Tuning a nanobody against a MarR-type protein from Schleiferiaceae

Our target is an HTH marR-type domain-containing protein from Schleiferiaceae, or possibly one domain of it: MKIDPNQPMAVYFAYLTKQYIGAVSKKLKHLEIDRYYYTLLTIHDHQPEITQQQLADKLQTDKVTTFRVVDHFCKVGYVRREVNPEDRRSMYLYLTPKGMKVIPEIKKAYMALNNICFEGIDESEREIFYKVLSKMIENIEKEPKVSIKINYKQEKTRKKLDYAK

Our starting binder is a nanobody of 120 residues: QVKLQQSGGGLVQPGGSLRLSCAASESISSILMWGWYRQAPGNQRELVATISSSDNINYADSVKGRFTISRDNAKNTVYLQMNNLEPGDTAVYYCNLLTTDSDDDYSAYWGQGTQVTVSS

The two are predicted to dock like this:
């Protein structure tokens, strides 16, 4: 793919995101949580005070999708819900011991892929990239938005992910 | 407005069995989780069992092996089969339904409650 600075930047971000998610999903296929590895990291980083609503907001995804992804994490034994009996809408999330054990593996896979992305790019250029990216994020967060769900096809399957949709 | 109608319950002897049912008044497009809760006089309401839309089941330790939760999606109904009942199971039992509404918000509905009494 050639870079054209007159094209919408979203084309390049979407391409990189699809390739990145496909590669990390291949490395972590044995964990049986599909492409939702960052969702699990997000629970890890914010437990025990994170609810399913807060998780949906942090990941910019809808509540049905968030519930189904978390439900799958519970099914495979990585996450446990604690429900407030006085308000069933408040579901706190935290990792089980099994879930805690897979976190370093996920982090290692992401770091390895980041290092691959930066091959041939020196440390000073990498620092500039993150500085620019941080400013771009600040700028775009000020724009009025509608909620958008981003779906990506995986390398090995054409079926939609049942628990996520 | 969705209403949950409970049925079953009553008075049984220790070692007896009961089956509770809870049905939604209308078809519900986005059922996330059913639950059964109970409340004895002077106590807080406590979880008994839950079943998610993916059939993930959770039981309170005090009822494991004796109670079974199940659902019939075609009938928008959840069940609780209670076997080997003990006096400590005496409580008002409530079903609960977790859904989303058209605005992508969680909504929770409670049944009216059903008394279960296990005579000592």
């Amino acid at each position: 793919m050639k870079i054209d600075p007159n094209q919408p930047m979203a084309v390049y971000f979407a391409y990189l995101t699809k390739q990145y998610i496909g590669a990390v999903s291949k490395k972590l296929k044995h964990l049986e949580i599909d492409r939702y590895y960052y969702t699990l990291l997000t629970i890890h980083d914010h437990q025990p005070e994170i609810t399913q609503q807060q998780l949906a907001d942090k990941l910019q995804t809808d509540k049905v999708t968030t519930f189904r992804v978390v439900d799958h994490f519970c099914k495979v034994g990585y996450v446990r819900r604690e429900v407030n009996p006085e308000d069933r809408r408040s579901m706190y999330l935290y990792l089980t011991p099994k879930g805690m054990k897979v976190i370093p593996e996920i982090k290692k896979a992401y770091m390895a892929l980041n290092n691959i992305c930066f091959e041939g790019i020196d440390e000073s250029e990498r620092e500039i990239f993150y500085k620019v990216l941080s400013k771009m994020i600040e700028n775009i967060e000020k724009e009025p938005k509608v909620s958008i769900k981003i779906n990506y096809k995986q390398e090995k399957t054409r079926k939609k992910l049942d628990y996520a949709k | 407005q969705v209403k949950l109608q409970q049925s079953g319950g009553g008075l049984v002897q220790p070692g007896g069995s009961l089956r509770l049912s809870c049905a939604a008044s209308e078809s519900i497009s986005s059922i996330l989780m059913w639950g059964w809760y109970r409340q004895a006089p002077g106590n807080q309401r406590e979880l008994v069992a839950t079943i998610s839309s993916s059939d993930n089941i959770n039981y309170a330790d005090s009822v494991k092996g004796r109670f079974t939760i199940s659902r019939d999606n075609a009938k928008n109904t959840v069940y609780l089969q209670m076997n080997n009942l003990e006096p400590g199971d005496t409580a008002v039992y409530y079903c609960n339904l977790l859904t989303t509404d058209s605005d992508d918000d969680y909504s929770a509905y409670w049944g009216q409650g059903t008394q279960v009494t296990v005579s000592s």

The site is largely helical. It includes the target's Q52 and Q53 and a stretch carrying K63, V64, F67, R68, D71, C74 and K75. The target also offers D62, R88 and R89 from loops, and R81 and M91 from strands. Numbering runs sequentially along each chain and follows no antibody scheme.

Every complex we discuss is a model, so each binding outcome is a prediction rather than a measurement. Each trial makes substitutions in the best design so far, which we call the template.

We begin in CDR2 with S52T, where the serine hydrogen-bonds to target D71. Predicted affinity holds steady, and the template stays as it is. Threonine keeps the bond and adds packing against target F67 and D71, with no evident benefit here.

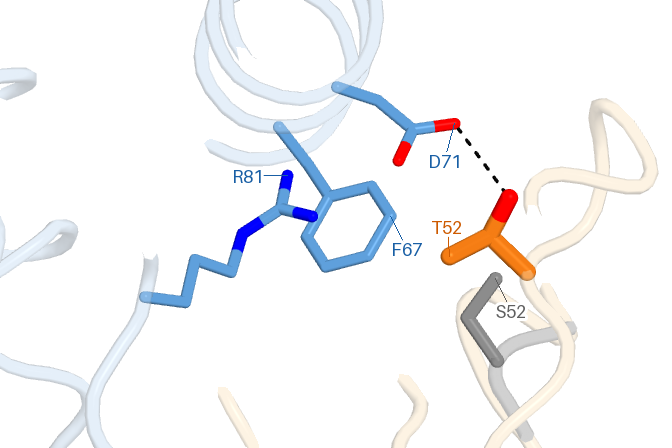
S52T is shown with the old side chain in gray, the new one in orange, and target F67, D71 and R81 in blue. Only one of the repeated predictions is pictured each time, with dashes for its possible hydrogen bonds; the discussion ignores those that don't recur across predictions.

Trial 2 moves to CDR3 with L98T+D104A+Y106D+S107L. L98 rests on target F67 and M91, D104 lies against target D62 and K63, and S107 grazes target R89. Y106 packs against target Q52, K63 and R89, hydrogen-bonding to Q52 and the K63 backbone. Predicted affinity falls sharply, and the binder can no longer be placed reliably. Trading leucine and tyrosine for small polar residues probably removes useful packing, although we cannot single out a culprit.

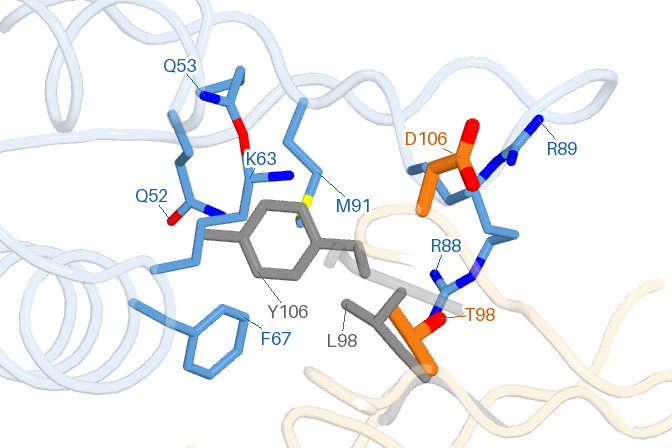
Y106D and L98T are laid onto the earlier pose, near target Q52, K63, F67 and M91.

Next comes N56V+S107K. N56 hydrogen-bonds to the side chain and backbone of target D71 and leans on target K75, while S107 only brushes target R89. Predicted affinity rises, and this becomes the template. V56 gives up the hydrogen bonds and packs against target D71 and K75, while K107 stays peripheral. A compact nonpolar group may be cheaper to bury than an amide, which must shed water, but the lysine could also contribute.

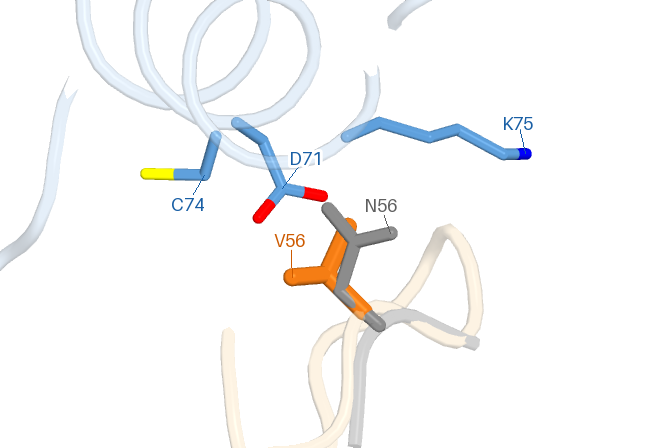
N56V appears beside target D71, C74 and K75.

Trial 4 is A108W, at a CDR3 alanine that touches target R88. We see a rise in predicted affinity, so the tryptophan is carried forward. It lies against target R89 and M91, where its broad ring plausibly covers surface that a methyl group cannot reach. Elsewhere, the binder's S54 backbone gains a hydrogen bond to target D71, and its Y106 reaches target F67.

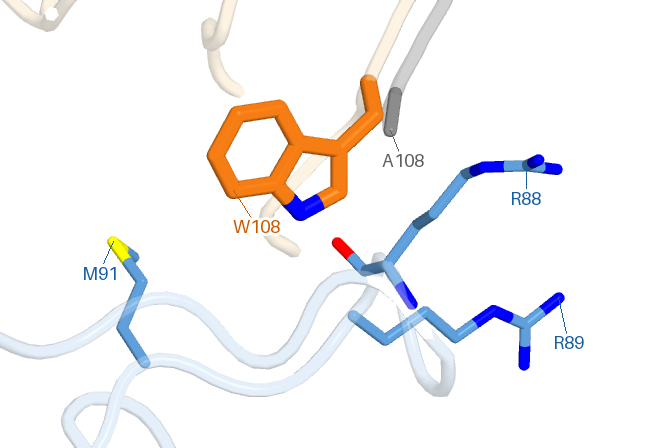
A108W is drawn with target R88, R89 and M91.

Now consider S52R, again replacing the serine bonded to target D71. Predicted affinity falls a long way, and no dependable pose emerges. Arginine might seem a natural partner for aspartate, but it is probably too long for a position where serine already reaches.

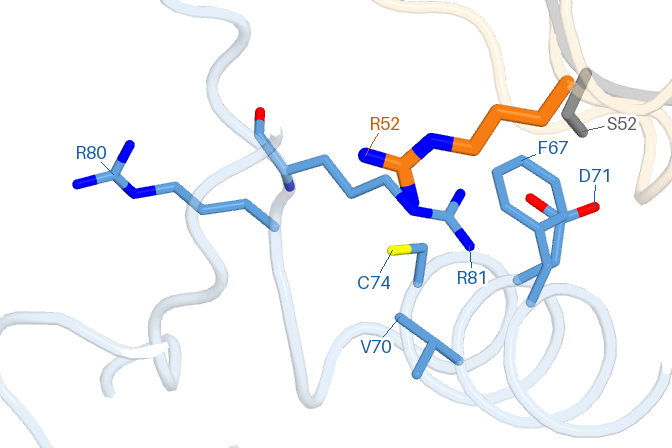
S52R is laid onto the earlier pose, among target F67, D71, C74 and R81.

Trial 6 is L32I+N58T. L32, in CDR1, sits against target F67, and N58, in CDR2, just reaches target R81. The result is a large fall in predicted affinity. I32 touches target V64 as well as F67, T58 makes no lasting contact, and the binder's S54 loses its hydrogen bonds to target D71 and K75. Either substitution may be unsettling CDR2.

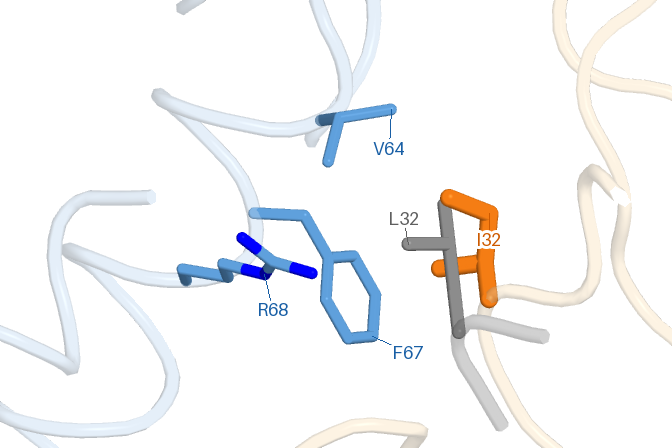
L32I is shown with target V64, F67 and R68.

With L98P+D105Y, we change the leucine on target F67 and M91 and an aspartate that forms a salt bridge with target K63. Predicted affinity falls steeply, leaving the binding geometry uncertain. Proline could distort the base of CDR3, and tyrosine cannot keep the charge pair, so both are suspects.

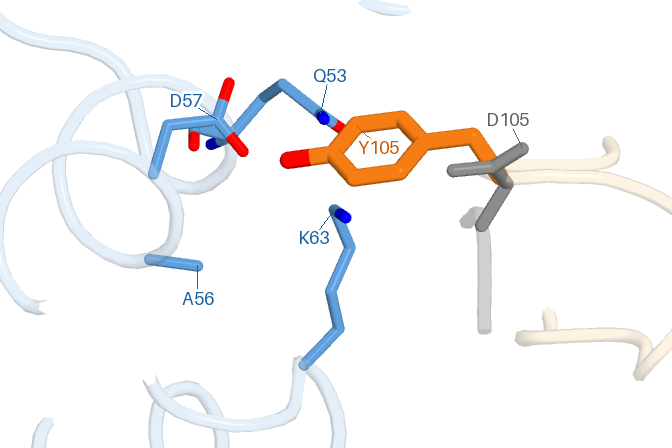
D105Y is laid onto the earlier pose, near target Q53, A56, D57 and K63.

Trial 8 is S54Y. This CDR2 serine bonds to target D71 through its hydroxyl, and to target D71 and K75 through its backbone. Predicted affinity falls. The tyrosine hydrogen-bonds to target R68 and packs against R68 and D71, but the serine's bonds are gone, and the binder's Y106 leaves target F67. The new contacts apparently do not repay the loss of that close polar fit.

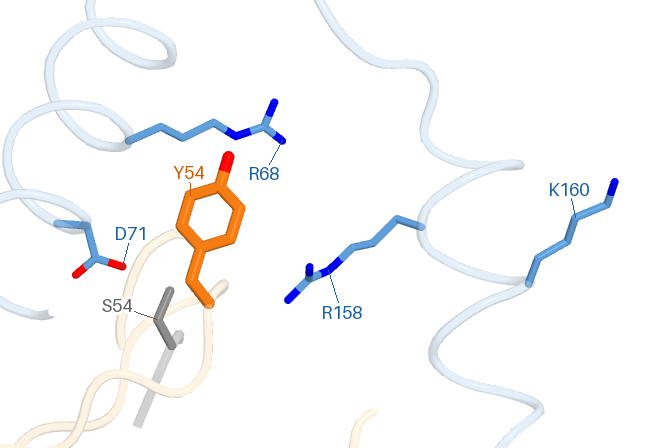
S54Y appears with target R68, D71, R158 and K160.

What about D105E, which lengthens the acid paired with target K63? Predicted affinity is essentially unchanged, and the template keeps aspartate. Glutamate makes the same salt bridge, suggesting that the flexible lysine accommodates either length.

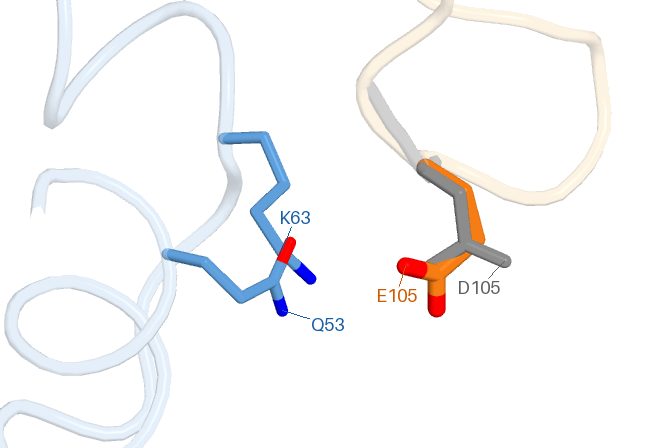
D105E is drawn beside target Q53 and K63.

Trial 10 combines S30R+L32R+L98H+Y106F. S30 skims target V64 and R68, both leucines touch target F67, and L98 also meets target M91. Y106 now lies against target Q52, Q53, K63 and F67, with its original hydrogen bonds. Predicted affinity falls heavily, with no trustworthy pose to inspect. Polar groups around target F67 and the missing tyrosine hydroxyl are both plausible causes.

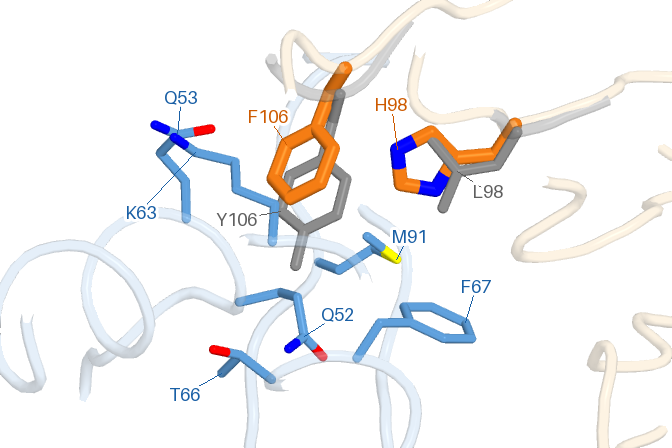
Y106F and L98H are laid onto the earlier pose, near target Q52, K63, F67 and M91.

In L32I+D104E, the leucine is again the one on target F67. D104 hydrogen-bonds with target K63 and sits against the like-charged target D62. Modest as these substitutions look, predicted affinity falls far, and the model settles on no clear arrangement. We have no contacts to explain it, though both trials containing L32I so far hint that side-chain shape matters there.

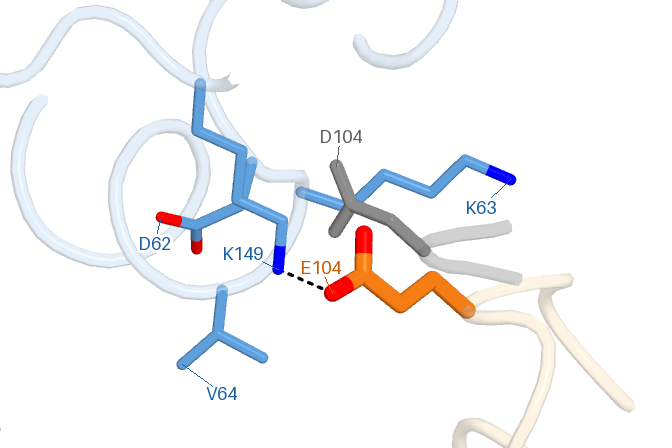
D104E is shown with target D62, K63, V64 and K149.

Trial 12 is M33L+S54T+L98V+Y106H. The binder's M33, L98 and Y106 all touch target F67, while its S54 bonds to target D71 and K75. There is a severe fall in predicted affinity, and the pose is unresolved. Reshaping so much around one phenylalanine may spoil the fit, even with broadly similar chemistry.

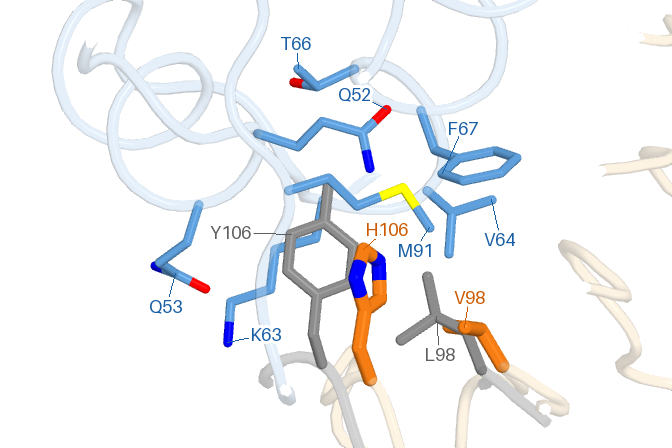
Y106H and L98V appear with target Q52, K63, F67 and M91.

Next is S53T+L98E. S53 makes only glancing contact with target R68 and D71, whereas L98 packs against target F67 and M91. Predicted affinity falls markedly. The binder shifts, T53 remains marginal, and E98 finds no steady partner. New interactions appear, including a salt bridge from framework E46 to target R88, without making up the loss. The likeliest reading is that a charge is poorly suited to this hydrophobic patch.

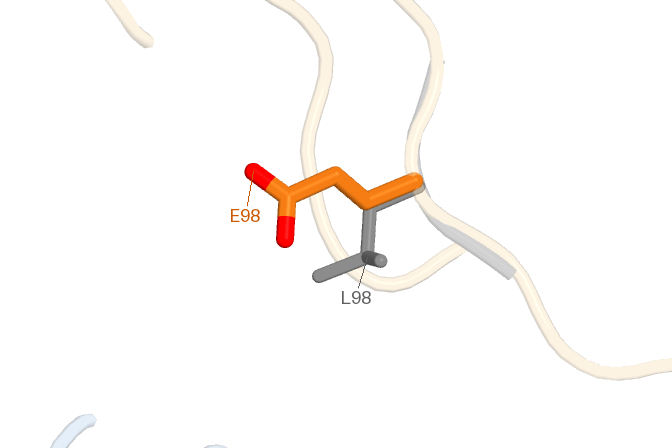
L98E is shown with the old binder laid onto the new pose and no target residue close enough to draw.

Trial 14 brings S30T+S52T+S53L+T100V. S30 and S53 lie at the fringe near target R68, S52 bonds to target D71, and T100 touches target V64. Predicted affinity rises, and all four substitutions enter the template. T52 keeps its bond while packing against target F67 and D71, L53 meets target F67 and R68, and V100 meets target K63 and V64. T30 stays at the edge. Added nonpolar coverage of the helix probably helps. Since S52T alone was neutral earlier, the gain may come from its companions or from the combination.

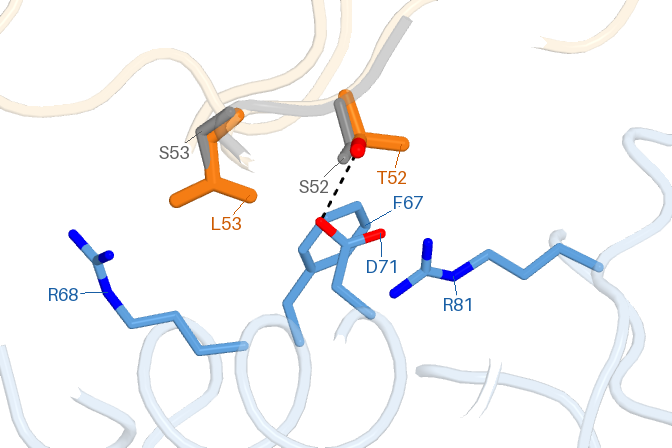
S52T and S53L are drawn with target F67, R68, D71 and R81.

From there we try D104E+Y106S. D104 lies against target D62 and K63, and Y106 spans target Q52, Q53, K63 and M91, both making hydrogen bonds. Predicted affinity falls sharply. E104 finds a salt bridge with target K149, but S106 scarcely reaches target Q53, and the binder's L98 comes away from target F67 and M91. The tyrosine ring may support neighboring contacts, although the glutamate could share the blame.

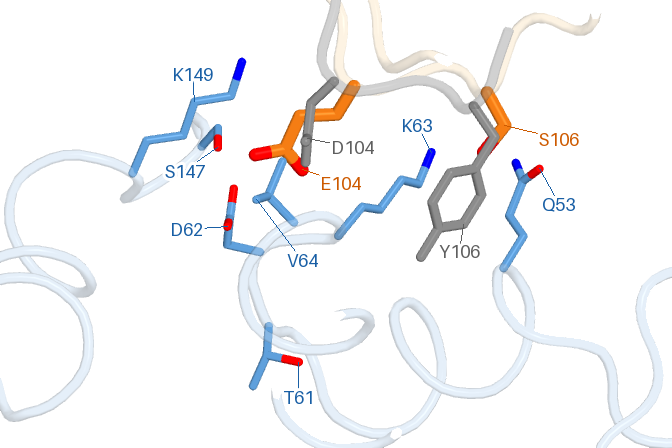
D104E and Y106S appear with target Q53, D62, K63 and K149.

Trial 16, T52V+Y106M, replaces the threonine bonded to target D71 and the tyrosine bonded to target Q52 and the K63 backbone. The fall in predicted affinity is large. Both new side chains still pack against the target, but neither makes those bonds, and the binder's L53 and L98 lose some packing too. Nonpolar contact seems an insufficient substitute for at least one of these hydroxyl-bearing residues.

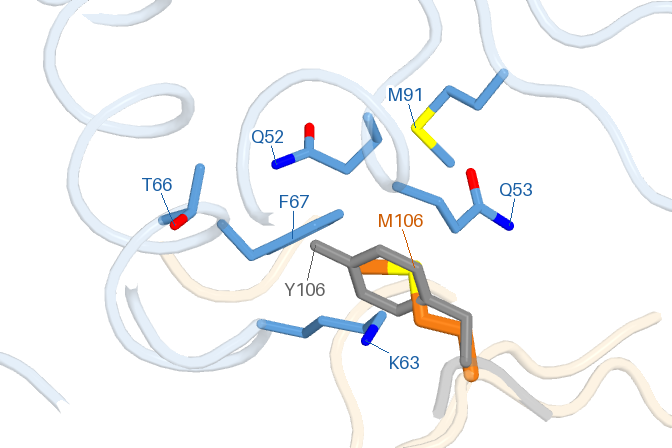
Y106M is shown among target Q52, Q53, K63, F67 and M91.

T52N changes only that threonine, which touches target F67 and bonds to target D71. Here predicted affinity falls. Asparagine retains both interactions but stops packing against target D71. Despite some contacts gained elsewhere, the binder's S54 loses its backbone bonds and its V56 leaves target C74. Perhaps the larger amide nudges CDR2 off the helix.

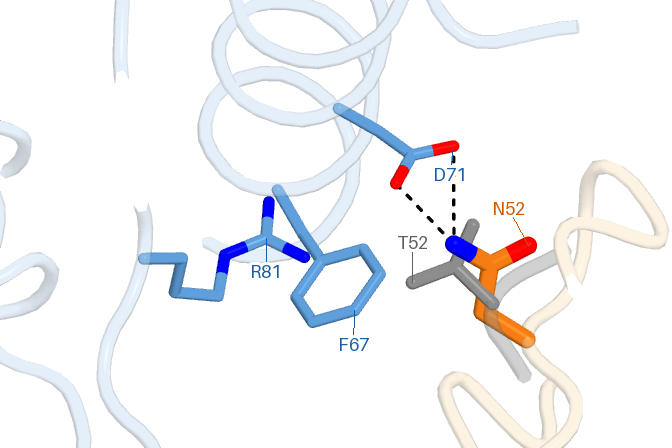
T52N is drawn beside target F67, D71 and R81.

Trial 18 is L32I+T52D+D105N+Y106L. L32 and T52 touch target F67, T52 bonds to target D71, D105 now only grazes target Q53 and K63, and Y106 bonds to target Q52 and K63. Predicted affinity falls steeply, and no convincing complex results. D52 might repel target D71, and leucine lacks the tyrosine's ring and hydroxyl, but we cannot separate the effects.

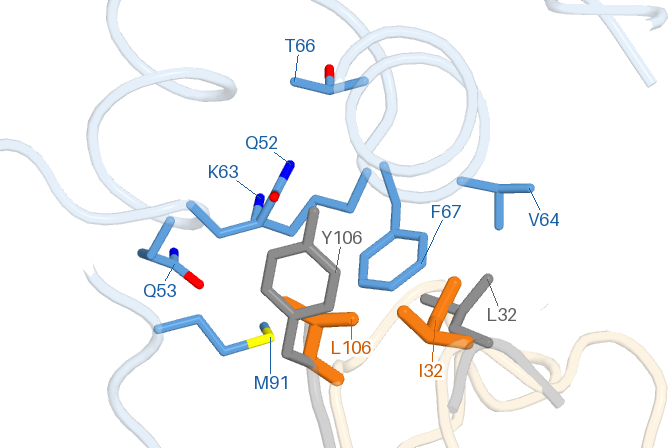
Y106L and L32I are laid onto the earlier pose, near target Q52, K63, V64, F67 and M91.

The best design is therefore the template from trial 14, carrying S30T+S52T+S53L+N56V+T100V+S107K+A108W. Its predicted affinity is far above that of the start, and its interface is modeled with moderate confidence.

Here is its sequence: QVKLQQSGGGLVQPGGSLRLSCAASESISTILMWGWYRQAPGNQRELVATITLSDVINYADSVKGRFTISRDNAKNTVYLQMNNLEPGDTAVYYCNLLTVDSDDDYKWYWGQGTQVTVSS

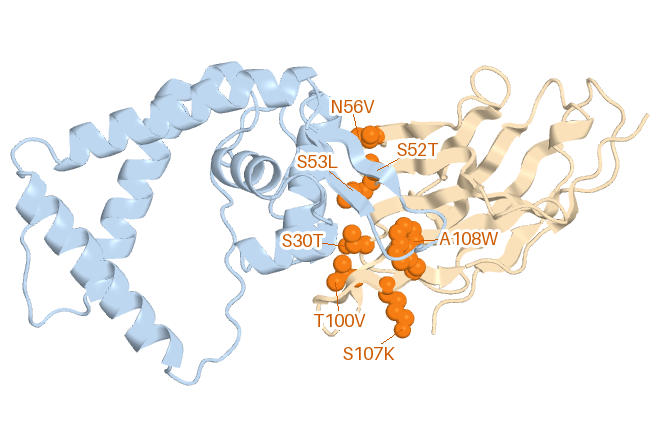
The whole final complex shows the target in pale blue and the binder in pale orange, with side chains that differ from the start as orange spheres.

So what does this target want? The predictions favor hydrophobic cover over target F67 and M91, supplied by the binder's L32, M33, L98 and W108. The tryptophan is the one gain demonstrated by a lone substitution. They also favor nonpolar binder residues along the helix, namely L53, V56 and V100, though each arrived in company.

Within that packing, the predictions favor particular polar groups. Facing target D71, the binder does best with small hydroxyl side chains: serine or threonine at 52, and serine at 54. Around target Q52 and K63, it does best keeping Y106, with both ring and hydroxyl, alongside D104, while position 105 accepts either acid.

The predictions disfavor arginine or asparagine at binder position 52 and tyrosine at 54. They also argue for leaving the binder's L32, L98, D104 and Y106 alone. None was changed in isolation, but every variant that altered one of them, even conservatively, suffered a large fall in predicted affinity.